Substitutions in a minibinder against GDP-mannose dehydrogenase

The binder covers a surface made of a largely hydrophobic helical patch, an exposed strand edge and the loops beside them, with arginines along the rim. This surface belongs to GDP-mannose dehydrogenase from the TACK group, and the sequence shown may be a single domain of the enzyme. All structures and binding effects described here are computed, and none is measured.

Target sequence: MKTVVVIGLGEVGKPLYELLRASNVFSVYGYDVRGEVSPYRFEELPRGPDYLHIAYPYSEHFIESTLRYVEVLKPRRVVIHSTVVPGTTRAIYERAKLPVAYSPVRGKHPNLRRHMVF

Starting design, an 84-residue minibinder: QLSDKQKKILKAMLDFYAEFSNASAKDDDGKIKVTVTVFEDDKEETLTATKKPGDDDWKFSLDGEDNTSGNDKIAEKMYNLLLN

The predicted pose of the binder on its target:
């Protein structure tokens, strides 16, 4: 069973976390720095997950924050869903030294759970 | 290659992206478009899934090629990049 960690549980990350959990084929963990929306404390997150999904908003600290999560959690792969400026994903890839995918979610508000049938 | 369950999970994720993104209708052909750009082994590749509004099935292509052969192979690659 693959282990998946989703960081950032806002408009994009929360429904992504719920979709992955509802599939029943992953061991899924979620974390948000806003404690009131985080189902796990940071220390409860597994080390060595198969996937680290990043869905927190872009900021001037985005690269450094992402690399810090990678350093601590040591995932096998990273998927970035946040919309970022050009060059951001490549910079993370070159410093993280592991596979990085970029699949941004653009968008509208979160009435999307109707498609989570498995 | 992908099991029926895996195909359903991929479709659900792509449908999630499509419904979340109100900008999808701005694609060149009026199709809903989801892209995945991958950096691995010193390579950069872009996989694309597209769907006409109202269709149930996604079509897959690699690096923007319009004439896609091996649709099932590219779907499997996208699943493995995001979900496996």
């Amino acid at each position: 069973m693959k282990t998946v960690v989703v960081i950032g549980l806002g408009e994009v990350g929360k429904p992504l976390y719920e979709l992955l959990r509802a599939s029943n084929v992953f061991s899924v963990y979620g974390y948000d720095v806003r404690g009131e929306v985080s189902p796990y404390r940071f220390e409860e997150l597994p080390r060595g997950p198969d996937y680290l999904h990043i869905a927190y908003p872009y900021s001037e600290h985005f690269i450094e924050s992402t690399l810090r999560y990678v350093e601590v959690l040591k995932p096998r792969r990273v998927v970035i869903h946040s919309t970022v400026v050009p060059g951001t994903t490549r910079a993370i890839y070159e410093r993280a030294k592991l596979p990085v995918a970029y699949s941004p979610v653009r968008g509208k508000h979160p009435n999307l759970r109707r498609h989570m049938v498995f | 290659q992908l099991s029926d369950k895996q195909k359903k999970i991929l479709k659900a994720m792509l449908d999630f992206y499509a419904e979340f993104s109100n900008a999808s209708a701005k694609d060149d052909d009026g199709k809903i478009k989801v892209t995945v750009t991958v950096f691995e082994d010193d390579k950069e590749e872009t996989l694309t899934a597209t769907k006409k509004p109202g269709d149930d099935d996604w079509k897959f292509s690699l690096d923007g090629e319009d004439n896609t052969s091996g649709n099932d192979k590219i779907a499997e690659k996208m699943y493995n990049l995001l979900l496996n």

At the start, the binder's first helix lays I9, F16, Y17 and F20 across a patch that includes target V12, P15, L19, V25 and V105. Its first strand pairs with the backbone of target V100 and Y102, while binder E40 and E44 form salt bridges with target R77 and R90. The end of its second helix meets target F26, Y51 and V79. Each round applies script-chosen substitutions to the running best and is compared with it.

Round 1. L81A, in the second helix, is predicted to be beneficial. The leucine only grazes target Y51, R77 and V79, and the alanine is just as lightly engaged with target Y51, V79 and A101. Binder L82, however, gains a backbone hydrogen bond to target H53, so removing bulk may let the helix end settle better. L81A is carried forward.

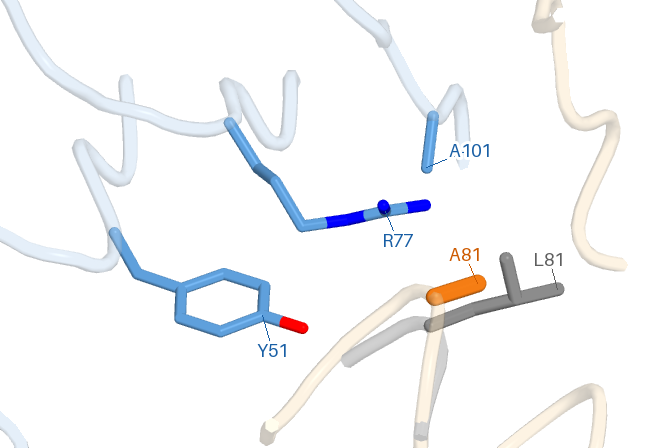
L81A is shown with the old side chain in gray, the new one in orange and target Y51, R77 and A101 in blue. In every panel, a dashed line is a polar contact in that particular model; only those that persist from model to model count as bonds in the text.

Round 2. E19K, in the first helix, is predicted to be neutral. The glutamate rests against target R113, whereas the lysine finds no lasting partner, and binder I9 and A12 lose their packing on target F118. These contacts appear to contribute little. The running best is unchanged.

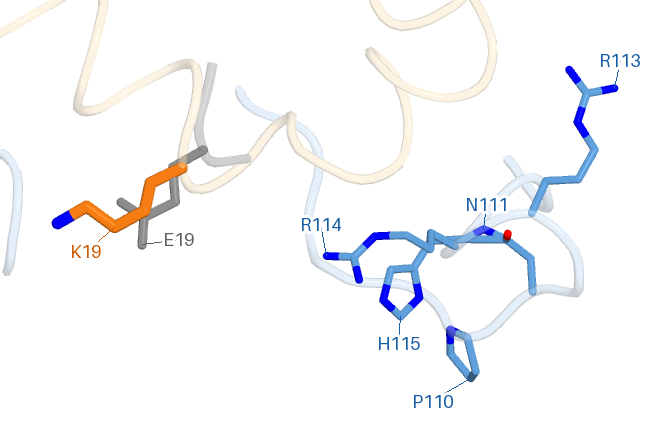
E19K is shown with target P110, N111, R113, R114 and H115.

Round 3. D15E with V36A comes out far behind in the prediction and is discarded. In the running best, D15 on the first helix has no stable target contact, while V36 on the first strand lies against target S103. The variant cannot be placed reliably, so its contacts are unknown. Valine favors strand structure more than alanine does, and its loss may weaken the pairing strand, but neither substitution is tested alone.

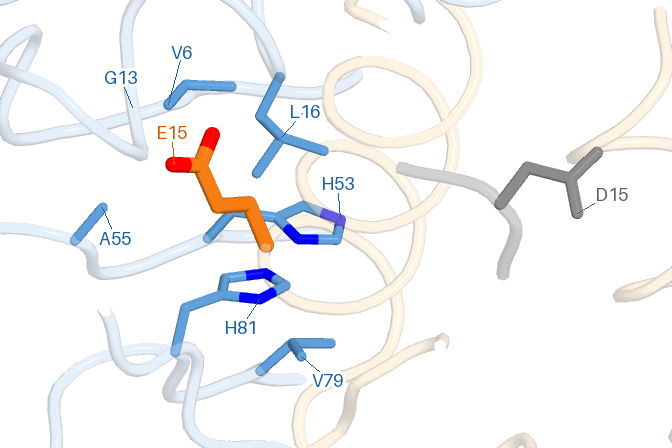
D15E is shown with the variant laid onto the earlier design's pose, along with target residues including L16, H53, V79 and H81.

Round 4. F20Y, in the first helix, is level by the score and is not kept. The phenylalanine touches target V12, V105 and P110, while the tyrosine leans on target P15. One nonpolar contact surface seems to stand in for another, with no evident gain from the hydroxyl.

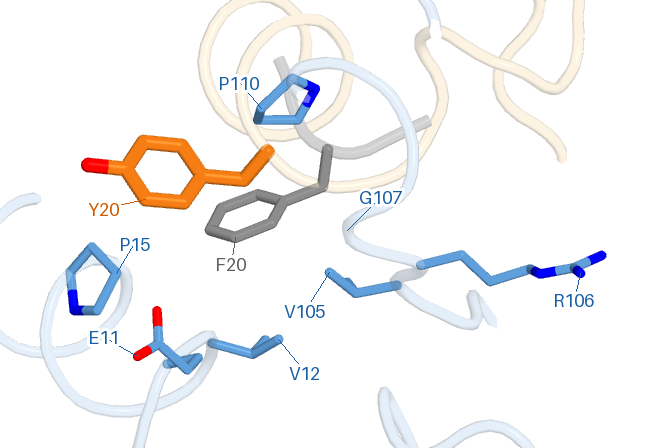
F20Y is shown with target residues including V12, P15, V105 and P110.

Round 5. Together, K5H, M13L and E40W are predicted to be deleterious and are dropped. On the first strand, W40 packs against target R77 and P99 but cannot make the glutamate's salt bridge to R77. On the first helix, H5 keeps target V25 but loses the hydrogen bond to the backbone of target S23, and position 13 stays marginal. Binder I9 also loses target S23 and F118, and binder A12 loses F118. The missing charge pair is a plausible cause, though it is not isolated.

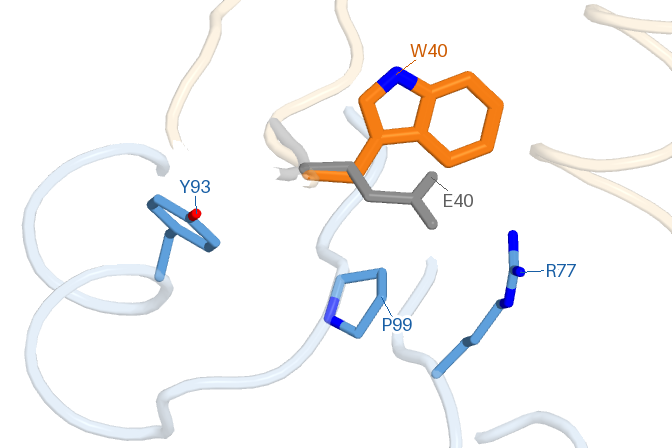
E40W is shown with target R77, Y93 and P99.

Round 6. The set E40V, L82F and L83F is inferior by the score. On the second helix, F82 adds contacts with target H81 and S103, and F83 adds target L20. Binder Y17 stops packing against target H81 and gains a hydrogen bond to the backbone of target S103. V40 keeps target P99 but loses the salt bridge to target R77. Either that loss or crowding by the new rings could outweigh the extra packing, and the running best stands.

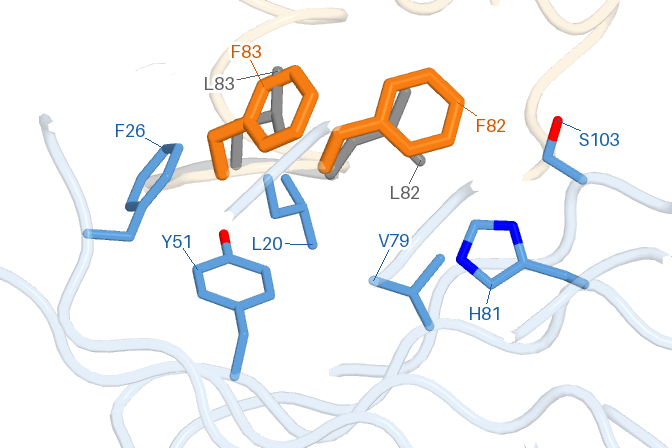
L82F and L83F are shown with target L20, F26, Y51, V79, H81 and S103.

Round 7. Y17E, in the first helix, comes out about even and is not adopted. The tyrosine hydrogen-bonds to target H81 and lies against target H81, S103 and V105. The glutamate keeps V105 and bonds to S103, while binder T35 loses its own bond to that serine. The new polar contact may offset what is lost.

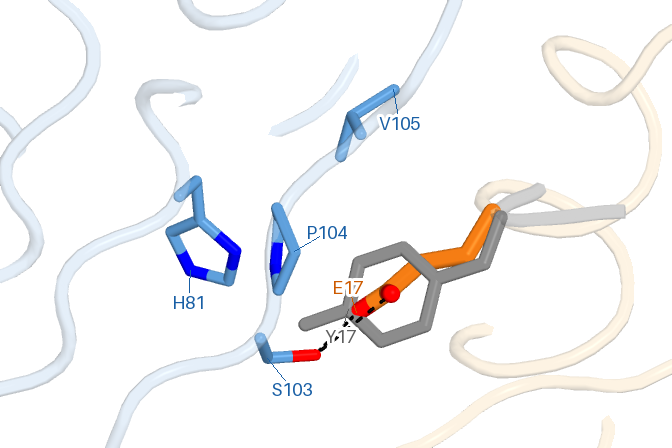
Y17E is shown with target H81, S103, P104 and V105.

Round 8. M13L with E19K is predicted to be neutral, leaving the running best in place. Both side chains at binder position 13 merely brush target L16 and L19, and K19 again gives up target R113. Binder K5 loses its bond to target S23, and binder I9 and A12 leave target F118. That these losses are tolerated here points further toward E40W as the trouble in round 5.

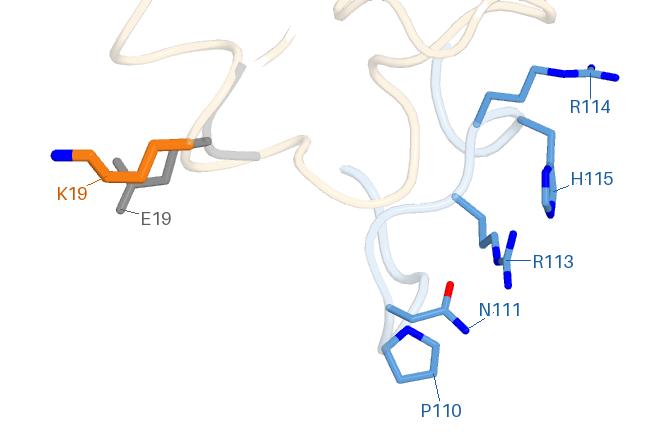
E19K is shown beside target P110, N111, R113, R114 and H115.

Round 9. K5Q with N84G comes out ahead in the prediction. Q5 only skims target S23 and V25, where the lysine makes a hydrogen bond and a packing contact, and binder I9 also loses S23. At the binder's C-terminus, G84 keeps the backbone hydrogen bond to target Y51. The contacts do not explain the gain or assign it to either substitution. Both are carried forward.

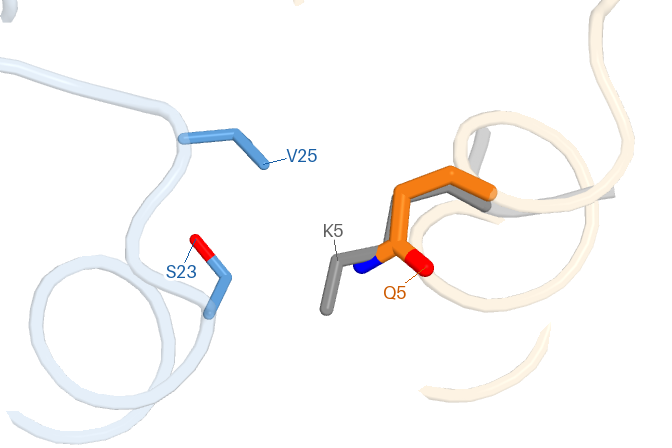
K5Q is shown with target S23 and V25.

Round 10. The combination of M13L, F16L and T68G is expected to enhance affinity. On the first helix, the new leucine at position 16 keeps target P15 and L19 but gives up target L16, which position 13 now touches only lightly. Position 68, in the second helix, has no lasting target contact in either form. Binder I9 regains target S23, and binder F20 loses target K108. The leucines may seat the helix more comfortably, but the credit cannot be divided. All three enter the running best.

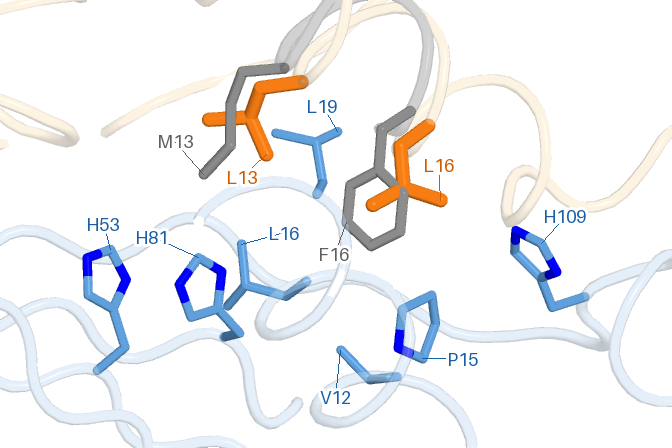
F16L and M13L are shown with target residues including V12, P15, L16 and L19.

Round 11. S24N with S61T makes no appreciable difference to the score, and neither is kept. These binder positions, in a loop and the third strand, have no stable target contact before or after. Binder A12 regains target F118, again suggesting that this contact matters little.

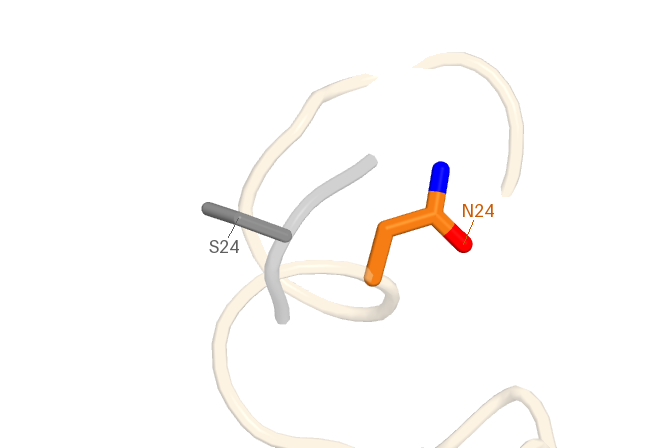
S24N is shown with the old binder laid onto the new pose and no target residue close enough to draw.

Round 12. F20L is predicted to be neutral and is not retained. The leucine preserves the ring's contacts with target V12, P15 and V105 and drops those with target E11 and H109. Covering the nonpolar part of this site seems sufficient, with or without an aromatic ring.

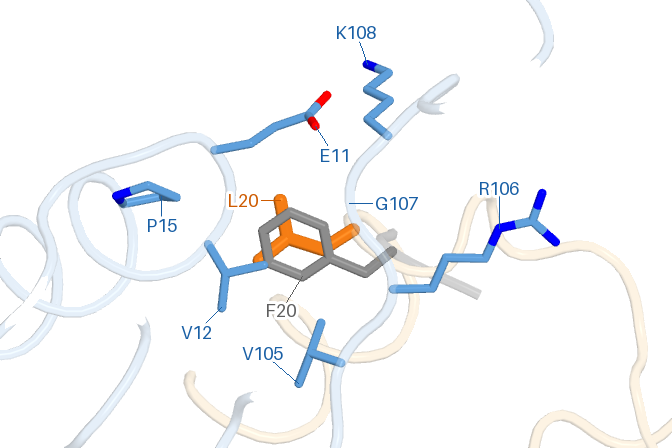
F20L is shown with target residues including E11, V12, P15 and V105.

Round 13. L13M, F20Y and G84Q together are expected to reduce affinity and are rejected. M13 packs against target L16 again, and Q84 keeps the backbone bonds to target K2 and Y51. Y20 gains a hydrogen bond to the backbone of target E11 but leaves target P15 and H109, while binder Y17 loses its packing on target H81. F20Y alone is neutral on the earlier design of round 4, so positions 13 and 84 may be responsible, though this is uncertain.

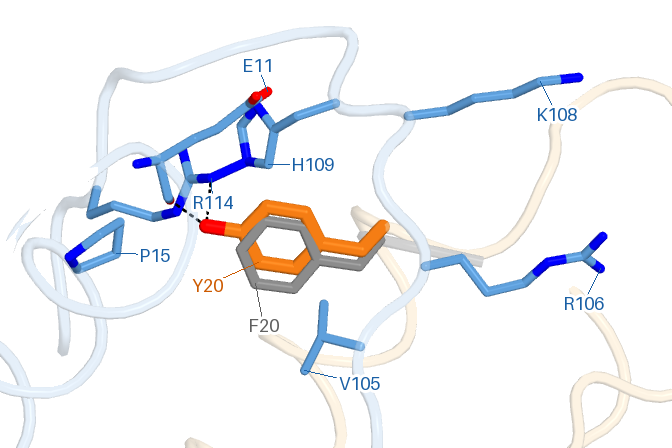
F20Y is shown with target residues including E11, P15, V105 and H109.

Round 14. Y17F, E19K and N80K come out level with the running best, which stays. F17 retains packing on target H81 and V105 without the hydrogen bond, and K19 loses the glutamate's faint contacts with target K108 through N111. On the second helix, K80 keeps the backbone bond to target Y51 and lies against target R77, bringing two positive charges close. No net cost appears, although opposing effects could cancel.

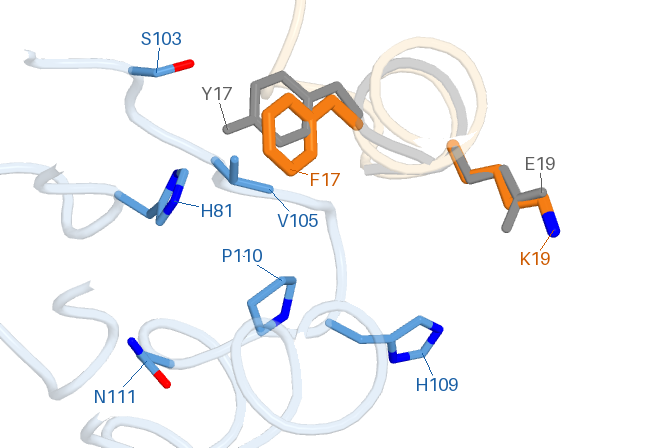
Y17F and E19K are shown with target H81, S103, V105, H109, P110 and N111.

Round 15. Y17F, D41N and N80K are expected to leave affinity about the same and are set aside. F17 and K80 behave as in round 14. In a binder loop, N41 keeps the bond to target Y93, presumably because it runs through the backbone. Binder E19 picks up target L112, and binder F20 picks up target R106 and G107, without a net benefit.

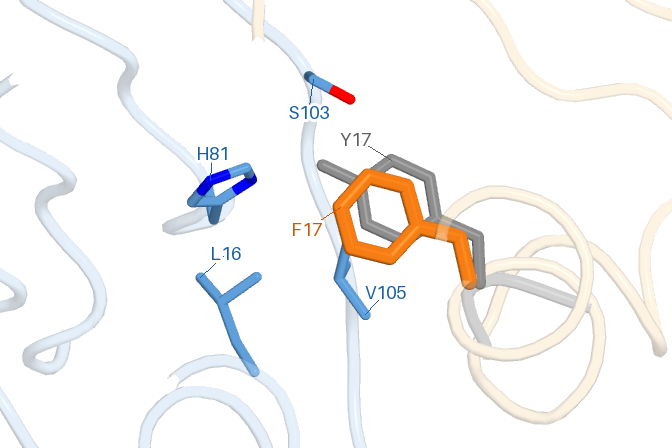
Y17F is shown with target L16, H81, S103 and V105.

Round 16. By the score, F20L, S24N and N71S tie with the running best and do not replace it. L20 holds target P15 and V105 but releases target E11, V12 and H109. N24 just reaches target R106, and position 71 in the second helix remains off the interface. A smaller hydrophobic side chain again seems adequate at position 20.

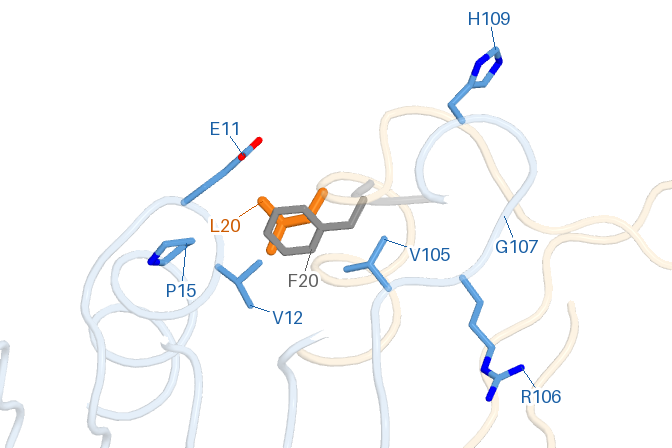
F20L is shown with target residues including V12, P15, V105 and R106.

Round 17. T35P, D42G and D55E are jointly predicted to be neutral and are not carried forward. P35, in the first strand, and G42, in a loop, keep the backbone hydrogen bonds to target S103 and Y93 respectively, which may explain the tolerance. Binder loop position 55 has no steady partner either way, and binder L82 gains packing on target V79.

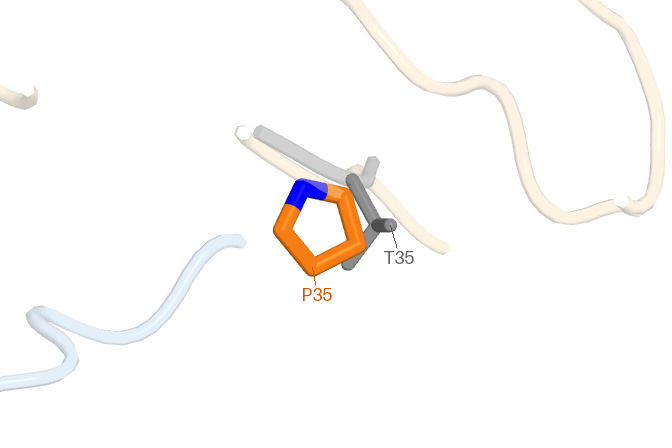
T35P is shown with no target residue near enough to draw.

Round 18. N22G comes out even in the prediction and is not kept. Neither residue at this binder loop position holds a contact with the target. Binder I9 and A12 regain target F118, once more without an evident effect.

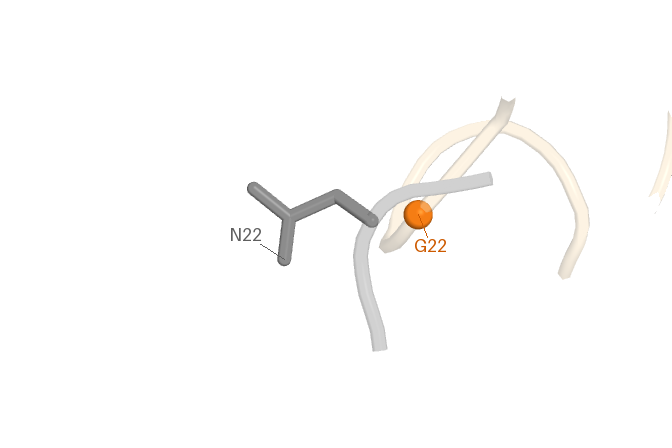
N22G is shown with no target residue within drawing range.

Round 19. E19K, D42G and N80K are together predicted to be neutral, so the running best is unchanged. K19 loses only glancing contacts, while G42 and K80 preserve the backbone bonds to target Y93 and Y51. K80 again sits against the like-charged target R77. The surviving backbone bonds may be what matters at positions 42 and 80.

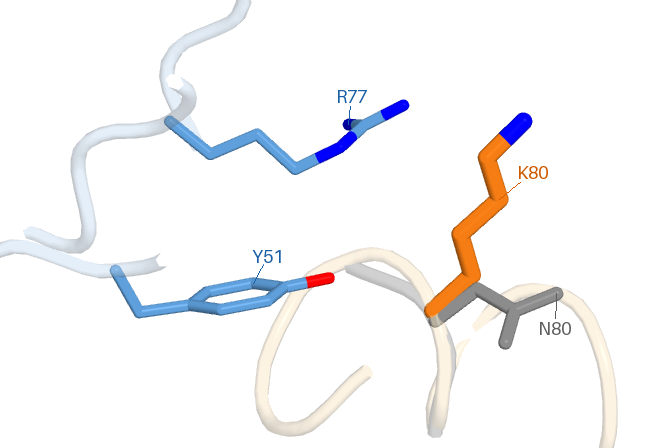
N80K is shown with target Y51 and R77.

The overall best is the design from round 10, carrying K5Q, M13L, F16L, T68G, L81A and N84G. It is far superior to the starting design by the score, and its interface is predicted with confidence.

Final design: QLSDQQKKILKALLDLYAEFSNASAKDDDGKIKVTVTVFEDDKEETLTATKKPGDDDWKFSLDGEDNGSGNDKIAEKMYNALLG

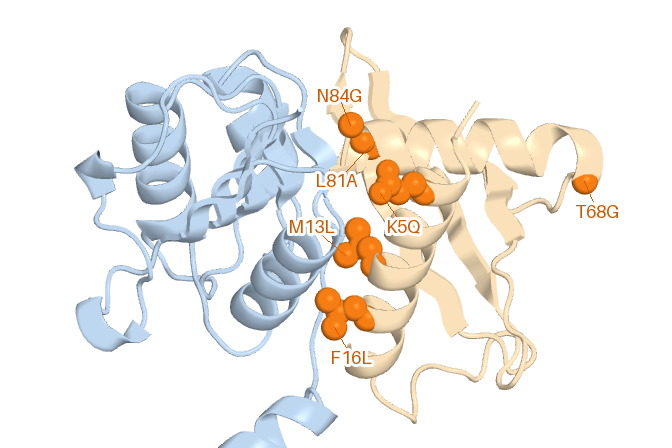
The whole final complex is shown with the target in pale blue, the binder in pale orange and the side chains that differ from the start as orange spheres.

The predictions favor a binder that combines a hydrophobic helix face with strand pairing. On the first helix, I9 covers target S23 and V25, L16 covers target P15 and L19, and F20 covers target V12, P15 and V105. Leucine serves about as well as phenylalanine at position 20, and tyrosine offers no predicted advantage. Binder Y17 meets target H81, S103 and V105, although phenylalanine and glutamate are both tolerated there.

On the first strand, T37 and F39 pair with target Y102 and V100, and the F39 ring lies on target T89, R90 and Y93. Binder E44 forms a salt bridge with target R90. These three binder positions are never varied, so their value is inferred from the modelled structure. The predictions favor keeping valine at position 36 and glutamate at position 40, opposite target R77. Every variant that replaces either falls behind, though always alongside other substitutions.

At the binder's C-terminal end, positions 80, 82 and 84 make backbone hydrogen bonds with target Y51, H53 and K2, while L83 covers target F26. The predictions favor alanine at position 81 and, less certainly, glycine at position 84. They argue against adding bulk at this end or trading the glutamate at position 40 for a hydrophobic side chain, and they show no reward for extra contact with target F118.